A proline set among valines, a leucine and an isoleucine marks a hydrophobic loop on the bacterial UPF0434 protein COR54_18745. The target here is that protein, or possibly one domain of it, and the binder is a 114-residue nanobody.

Target sequence: MTIDAELLKILACPESKKPLAYFREEGFLFCPDSRLKYPVKDGVPVLIVEEAERLDEASASTLEKRARESGLL

Starting nanobody: QVQLQESGGGLVQAGGSLRLSCAASGSISSILQPGWYRQAPGKQREFVAISLDGQDFYAGSVKGRFTISRDNAKNTVYLQMNSLEPEDTAVYYCNVYGSKRNYWGQGTQVTVSA

Predicted structure:
């Protein structure tokens, strides 16, 4: 189950207030600025910092590159 | 164990109003990110309303007519639905995040007749 398209357009990272990249098949939202991955469960974003995975710089850079190459940012 | 129970659905004529309630019971300490979704026959479930980071968001088709709210003391989420249209006919599901889990109600039917 994926995030509703209309909902996706309004989402922002609760920490940085910046846009999120939605990795649809992997089921998460990623903020390059905060390096946070937020889970998506049953098409519902869990935009709670305490539930997010914080990535190290190398992992976040790789994921940002993937997001930009895929048009997710 | 948390259980969600929706109520307040039913049959109403176009232009009418309904208020849905979603009461959370069991061992939940707080309701995080409450939302409402709906599913009409033969269609995918769609977003209706959600409260994110202290702000309320609505699908374009219901904005201005529907209002999400909550009563934290009662662990209850509400959806006020005004100016109902036949296109609002669906099963409405409440959704909450809490106690590190995503919970859904069983759904309540809303039928809007012309």
């Amino acid at each position: 189950m994926t995030i509703d398209a209309e909902l996706l357009k309004i989402l922002a990272c609760p920490e940085s207030k910046k846009p999120l990249a939605y990795f649809r098949e992997e089921g998460f939202l990623f903020c390059p600025d905060s390096r946070l991955k937020y889970p998506v469960k049953d098409g519902v974003p869990v935009l709670i910092v305490e539930e997010a995975e914080r990535l190290d710089e190398a992992s976040a850079s790789t994921l940002e590159k993937r997001a930009r190459e895929s048009g997710l940012l | 164990q948390v259980q969600l129970q929706e109520s307040g659905g039913g049959l109403v004529q176009a232009g009418g109003s309904l208020r849905l309630s979603c009461a959370a019971s069991g061992s939940i300490s707080s309701i995080l990110q409450p939302g409402w979704y709906r599913q009409a026959p033969g269609k995918q479930r769609e977003f209706v309303a959600i409260s994110l980071d202290g702000q309320d968001f609505y699908a374009g088709s219901v904005k201005g007519r529907f209002t999400i709210s909550r009563d934290n003391a009662k662990n209850t989420v509400y959806l006020q639905m005004n100016s109902l249209e036949p296109e609002d006919t669906a099963v409405y599901y409440c959704n909450v995040y809490g106690s590190k889990r995503n919970y859904w109600g069983q759904g309540t039917q809303v039928t809007v007749s012309a």

All structures and effects on binding come from computation, not experiment. Numbering is sequential along each chain and follows no antibody scheme.

The loop runs from target V44 through P45 to I48, with acidic E50 and E51 just beyond. The site also includes target L7 and I10, in a helix, and P14, in another loop. Each variant edits the nanobody and is compared with the best design so far.

## Variant 1: L32G+D53S+F57Y+K100I

L32 in CDR1 packs on target I48. In CDR2, D53 meets target P14 and K17, and F57 touches I10, while K100 in CDR3 pairs with target E51. The variant is predicted to bind much more weakly. Y57 spreads onto target L7 and L11, but losing two salt bridges and most of the I48 contact probably outweighs that.

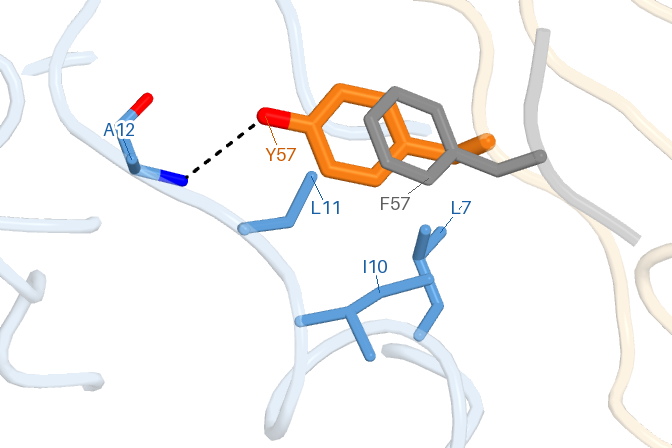
F57Y beside target L7, I10, L11 and A12, with the old side chain gray, the new one orange and target residues blue. Each close-up shows one of several predicted models, with close polar atoms joined by dashes; a bond that most other predictions lack is treated as absent in the text.

## Variant 2: G54R

G54 in CDR2 has no lasting contact with the target. Predicted binding weakens. The arginine finds no partner either, so the contacts leave the loss unexplained.

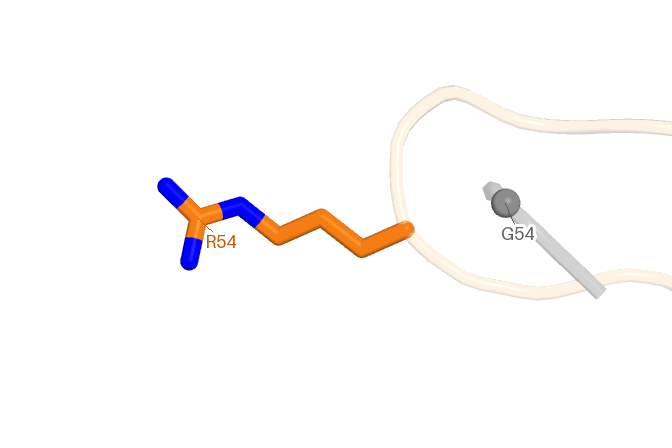
G54R, with no target residue near enough to draw.

## Variant 3: N102L

N102 in CDR3 lies against target K41 and hydrogen-bonds to its backbone. The variant is predicted to bind more tightly, and the edit is kept. Leucine packs on target K41 and V44, and framework W104 gains a hydrogen bond to target D42. Covering the valine and the lysine's carbon chain seems worth more than the lost backbone bond.

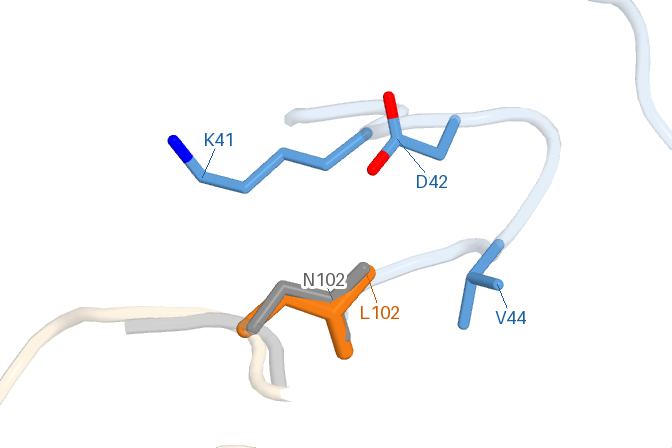
N102L beside target K41, D42 and V44.

## Variant 4: L32W+F57M+Y58H+N95Y

L32 and F57 rest on target I48 and I10, while Y58 in CDR2 and N95 in CDR3 graze target E6 and V44. Much weaker binding is predicted. W32, M57 and Y95 all find hydrophobic partners, but the unedited D53 and K100 lose their salt bridges, perhaps because added bulk shifts the fit.

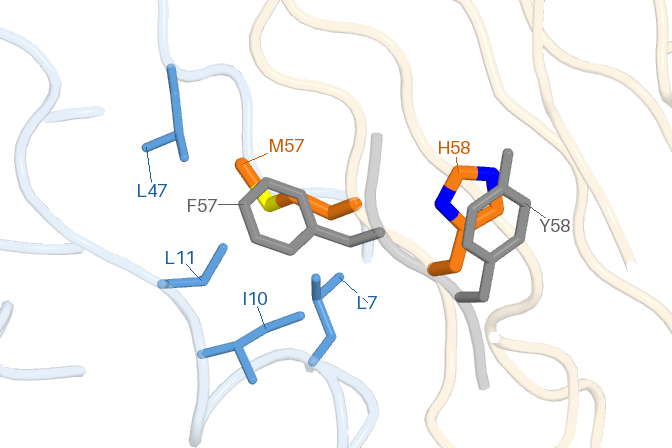
F57M+Y58H beside target L7, I10, L11 and L47.

## Variant 5: L52T+G54R+Q55V+Y58W

All four positions are in CDR2. L52 packs on target L47, Y58 skims E6, and G54 and Q55 have no steady partners. This combination is predicted to bind more tightly, and all four edits carry forward.

R54 now lies on target P14 and V49 and forms a salt bridge with E50, while V55 also covers P14. These gains apparently outweigh D53 losing its contacts and nearing the like charge of target E50. Arginine reached nothing in variant 2, so its new neighbors probably let it settle, though no edit can be credited alone.

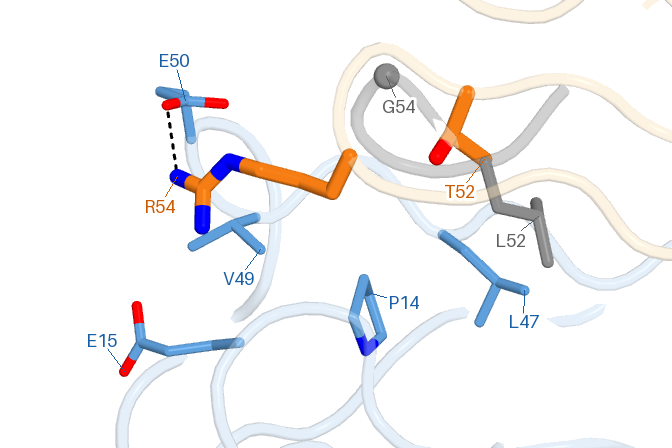
G54R+L52T, with the old binder laid onto the new pose, beside target P14, E15, L47, V49 and E50.

## Variant 6: L32G+I50Y+R54N+Y97K

L32 touches target I48, I50 in CDR2 touches P45, and R54 holds P14, V49 and E50. Y97 in CDR3 covers target K41, V46, I48 and E51, hydrogen-bonding to the last. Predicted affinity falls sharply. Y50 and N54 gain backbone hydrogen bonds, but G32 touches nothing, K97 keeps only target V46, and the E50 salt bridge goes. The new bonds probably cannot repay so much.

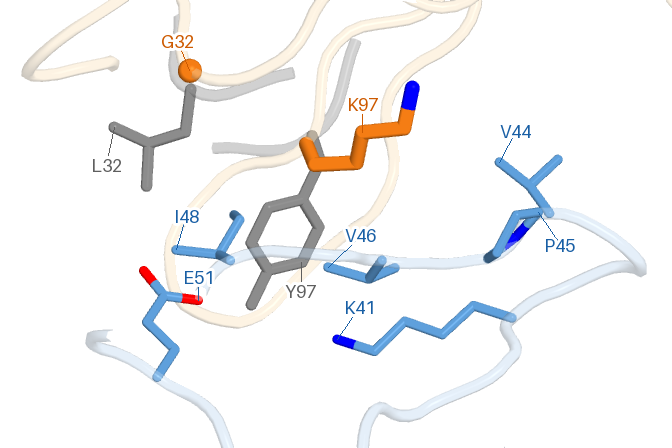
Y97K+L32G beside target K41, V44, P45, V46, I48 and E51.

## Variant 7: P34A

P34 in CDR1 makes no stable target contact. With alanine, the design is predicted to bind more tightly, and the edit stays. A34 makes no contact either, but framework G60 regains a backbone hydrogen bond to target E6, and D53 no longer crowds target E50. Removing the rigid proline may let the binder seat better.

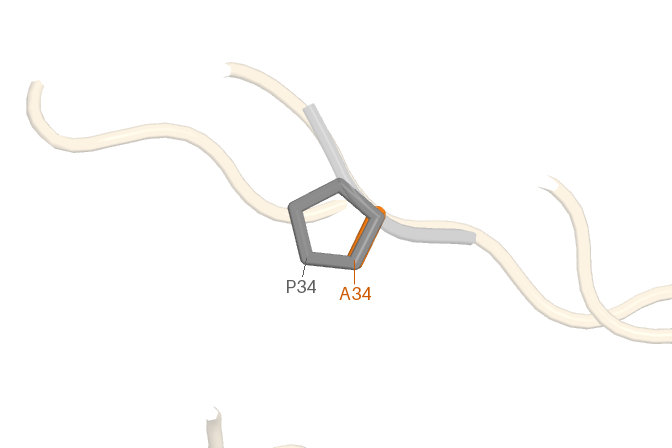
P34A, with no target residue close enough to show.

## Variant 8: R54K+F57Y+W58N+Y97R

R54 pairs with target E50, W58 brushes I10, and Y97 spans its patch around V46. F57 by now covers target L7, I10, L11, A12 and L47. The prediction is for much weaker binding. K54 keeps the packing but not the salt bridge, and Y57 and R97 each cover less. Their new links to the target's A12 backbone and E51 seem poor compensation.

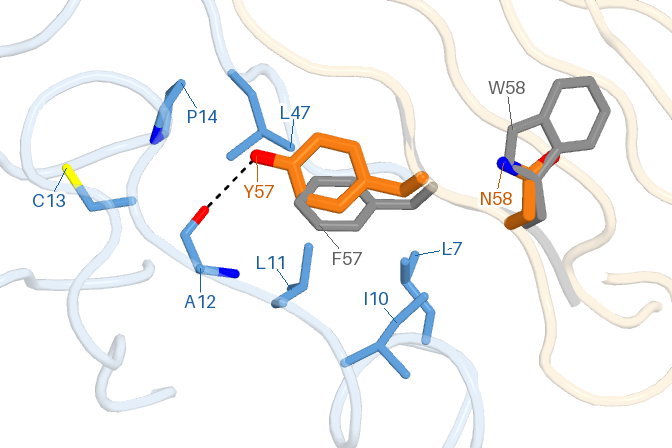
F57Y+W58N beside target L7, I10, L11, A12, P14 and L47.

## Variant 9: Q33M+R54I+W58K+Y97K

Q33 in CDR1 hydrogen-bonds to the backbone of target P45 and L47. R54 reaches target E50, W58 grazes I10, and Y97 bonds to E51. The variant is expected to bind far more weakly. M33 packs along the loop but cannot replace those hydrogen bonds, and I54 keeps only target P14. Both losses may contribute, despite a salt bridge from K97 to target E51.

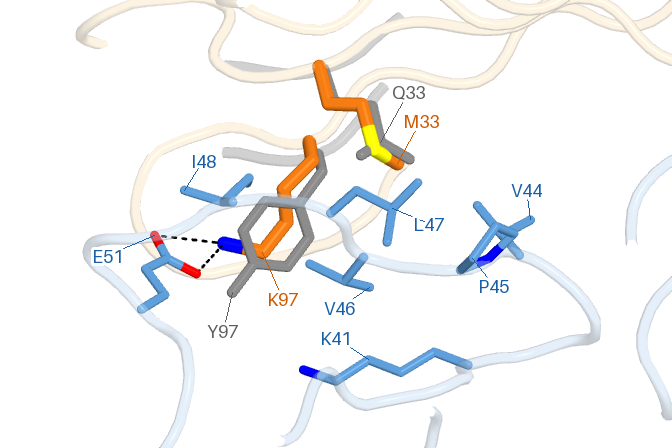
Q33M+Y97K beside target K41, V44, P45, V46, L47, I48 and E51.

## Variant 10: I50V+T52Y+R54G+F57Y

In CDR2, I50 touches target P45, T52 now touches I48, R54 pairs with E50, and F57 covers the patch around L11. Binding is predicted to weaken. Y52 packs on target P14, L47 and I48, but G54 touches nothing, V50 leaves P45 and V55 leaves P14. The tyrosine may only partly replace what goes.

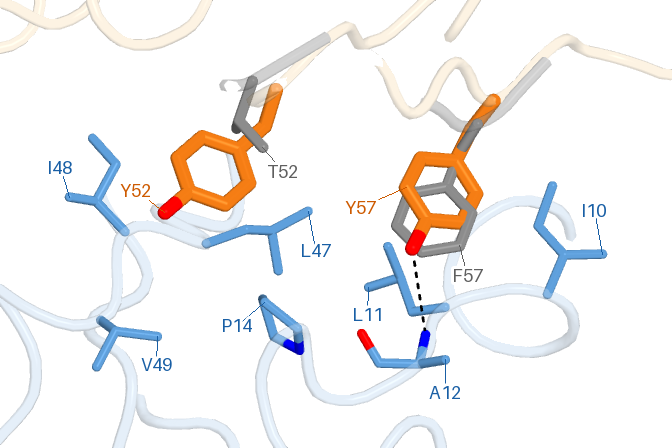
F57Y+T52Y beside target I10, L11, A12, P14, L47, I48 and V49.

## Variant 11: T52I

T52 rests against target I48. Isoleucine here is predicted to bind more weakly. It packs on target L47 instead, and R54 loses P14, V49 and E50. The larger side chain probably keeps the arginine from its site.

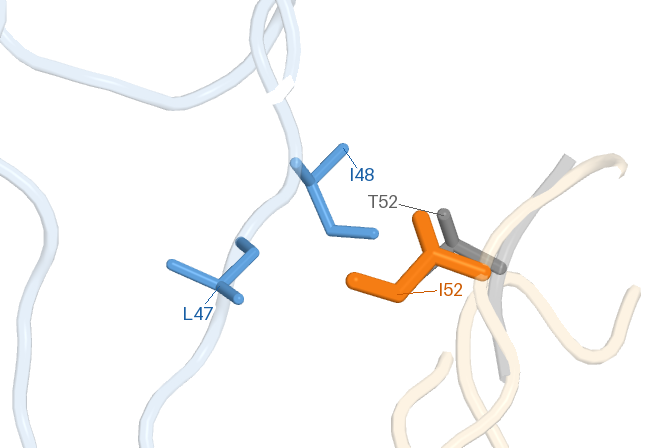
T52I beside target L47 and I48.

## Variant 12: L32I+V55D+Y97R+L102D

L32 covers target I48 and V55 covers P14, while Y97 and L102 share K41 and reach V46 and V44 respectively. Computed binding is far weaker. D55 and R97 form salt bridges with target K17 and E51, but R97 also nears the positive K41, and D102 leaves V44. Charges appear to be poor substitutes for this packing.

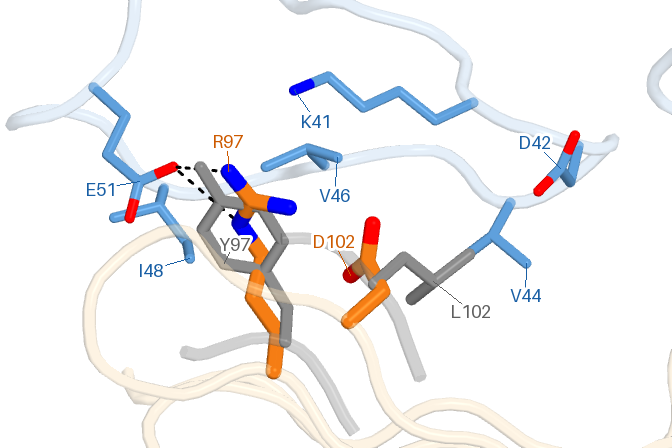
Y97R+L102D beside target K41, D42, V44, V46, I48 and E51.

## Variant 13: T52M

The edit replaces the small threonine against target I48 with a long, flexible side chain. The design is predicted to bind much more weakly. M52 moves onto target L47, and R54 again loses all its partners. This supports a size limit at 52 and may explain why arginine found nothing while L52 was present.

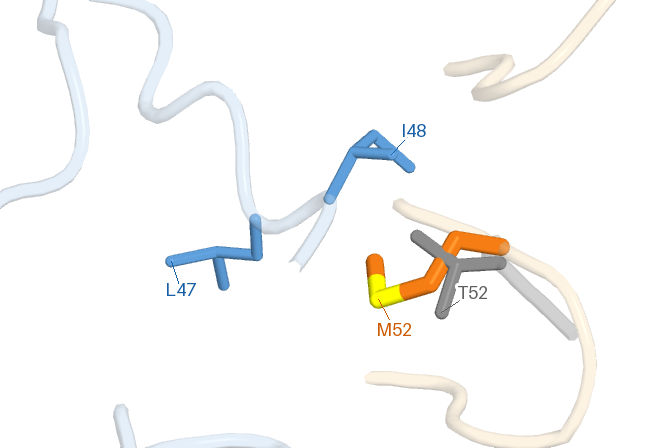
T52M beside target L47 and I48.

## Variant 14: F57T

The ring of F57 spans target L7, I10, L11, A12 and L47. Threonine lowers the predicted affinity. It keeps only target I10, and the binder's V55 and G60 lose contacts too. It is probably too small for this broad hydrophobic patch.

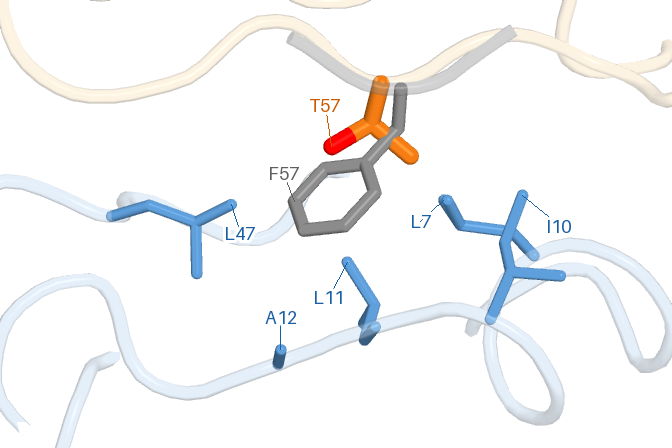
F57T beside target L7, I10, L11, A12 and L47.

## Variant 15: N95D

N95 makes only glancing contact with target V44. Predicted binding is essentially unchanged, and the edit is not kept. D95 packs on the valine while G60 loses its bond to target E6. The similarly sized side chain seems to be tolerated despite its charge.

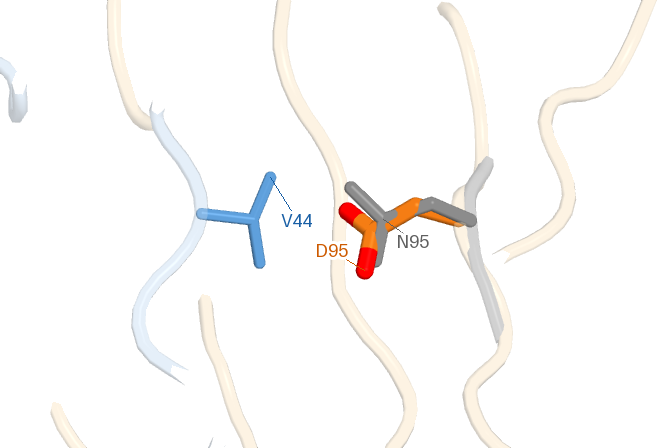
N95D beside target V44.

## Variant 16: R54G+V55E+F57Y+L102N

R54 and V55 share target P14, F57 covers the L11 patch, and L102 packs on K41 and V44. This variant is predicted to bind far more weakly. G54 and E55 find no partners, and N102 trades packing for its old backbone bond. Y57 keeps most of its contacts, so the other three edits are likelier causes.

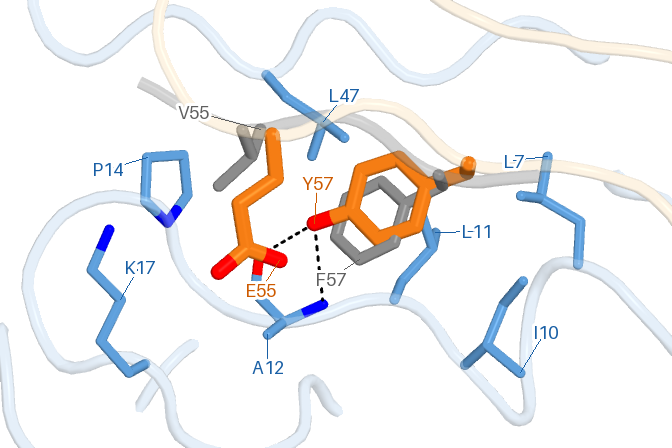
F57Y+V55E beside target L7, I10, L11, A12, P14, K17 and L47.

## Variant 17: T52Y+V55I+N95F+Y97V

T52 touches target I48, V55 touches P14, N95 skims V44, and Y97 reaches from K41 to E51. A large drop in binding is predicted. Y52 packs widely and hydrogen-bonds to target V49 and E50, but R54 loses its contacts and V97 keeps only I48. Bulk at 52 and a missing ring at 97 may both matter.

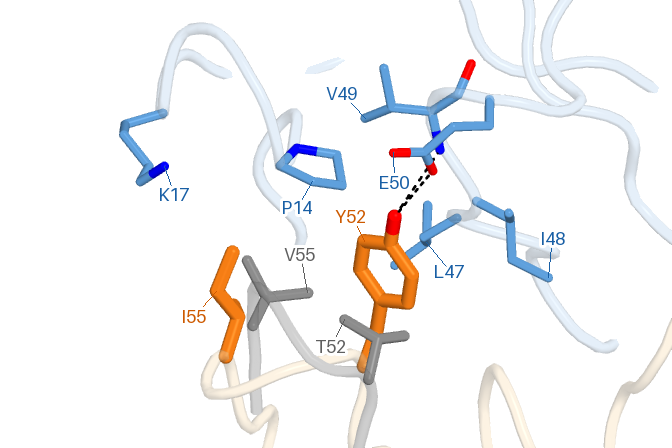
T52Y+V55I beside target P14, K17, L47, I48, V49 and E50.

## Variant 18: Q33L

Q33 hydrogen-bonds to the backbone of target P45 and L47. With leucine, the nanobody is predicted to bind much more weakly. L33 merely packs on target V46. Although the loop's side chains are hydrophobic, its exposed backbone apparently needs a polar partner.

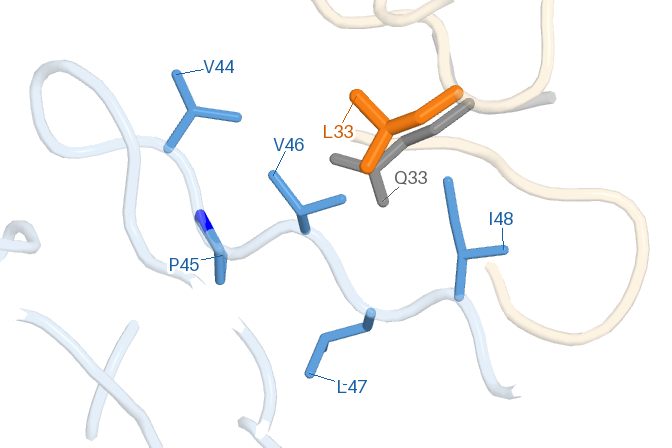
Q33L beside target V44, P45, V46, L47 and I48.

## The final design

The best design overall is variant 7, which carries P34A+L52T+G54R+Q55V+Y58W+N102L. It is predicted to bind much more tightly than the starting nanobody, with a confidently modelled interface.

Final nanobody: QVQLQESGGGLVQAGGSLRLSCAASGSISSILQAGWYRQAPGKQREFVAISTDRVDFWAGSVKGRFTISRDNAKNTVYLQMNSLEPEDTAVYYCNVYGSKRLYWGQGTQVTVSA

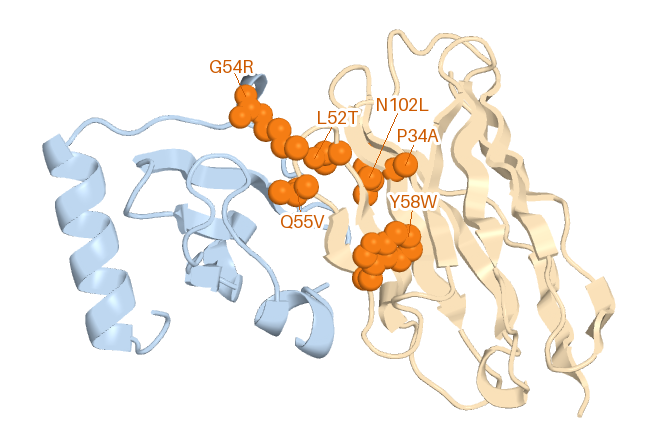
The final complex, with the target pale blue, the binder pale orange and side chains that differ from the start as orange spheres.

## What this target wants

The predictions favor hydrophobic cover anchored by a few well-placed polar groups. Single edits support glutamine at binder position 33 for the target's P45 and L47 backbone, phenylalanine at 57 for the patch around L11, and leucine at 102 for K41 and V44. They also favor alanine over proline at 34 and a small threonine at 52, which seems to let R54 reach target P14, V49 and E50.

Binder L32 on target I48, V55 on P14 and Y97 across V46, I48 and E51 also look worth keeping, although they change only in combinations. Framework Y37, F47 and W104 cover target V44 and L7 and remain untested.

The predictions argue against bulk at 52, a purely hydrophobic side chain at 33, a small one at 57, and trading broad packing for a new salt bridge.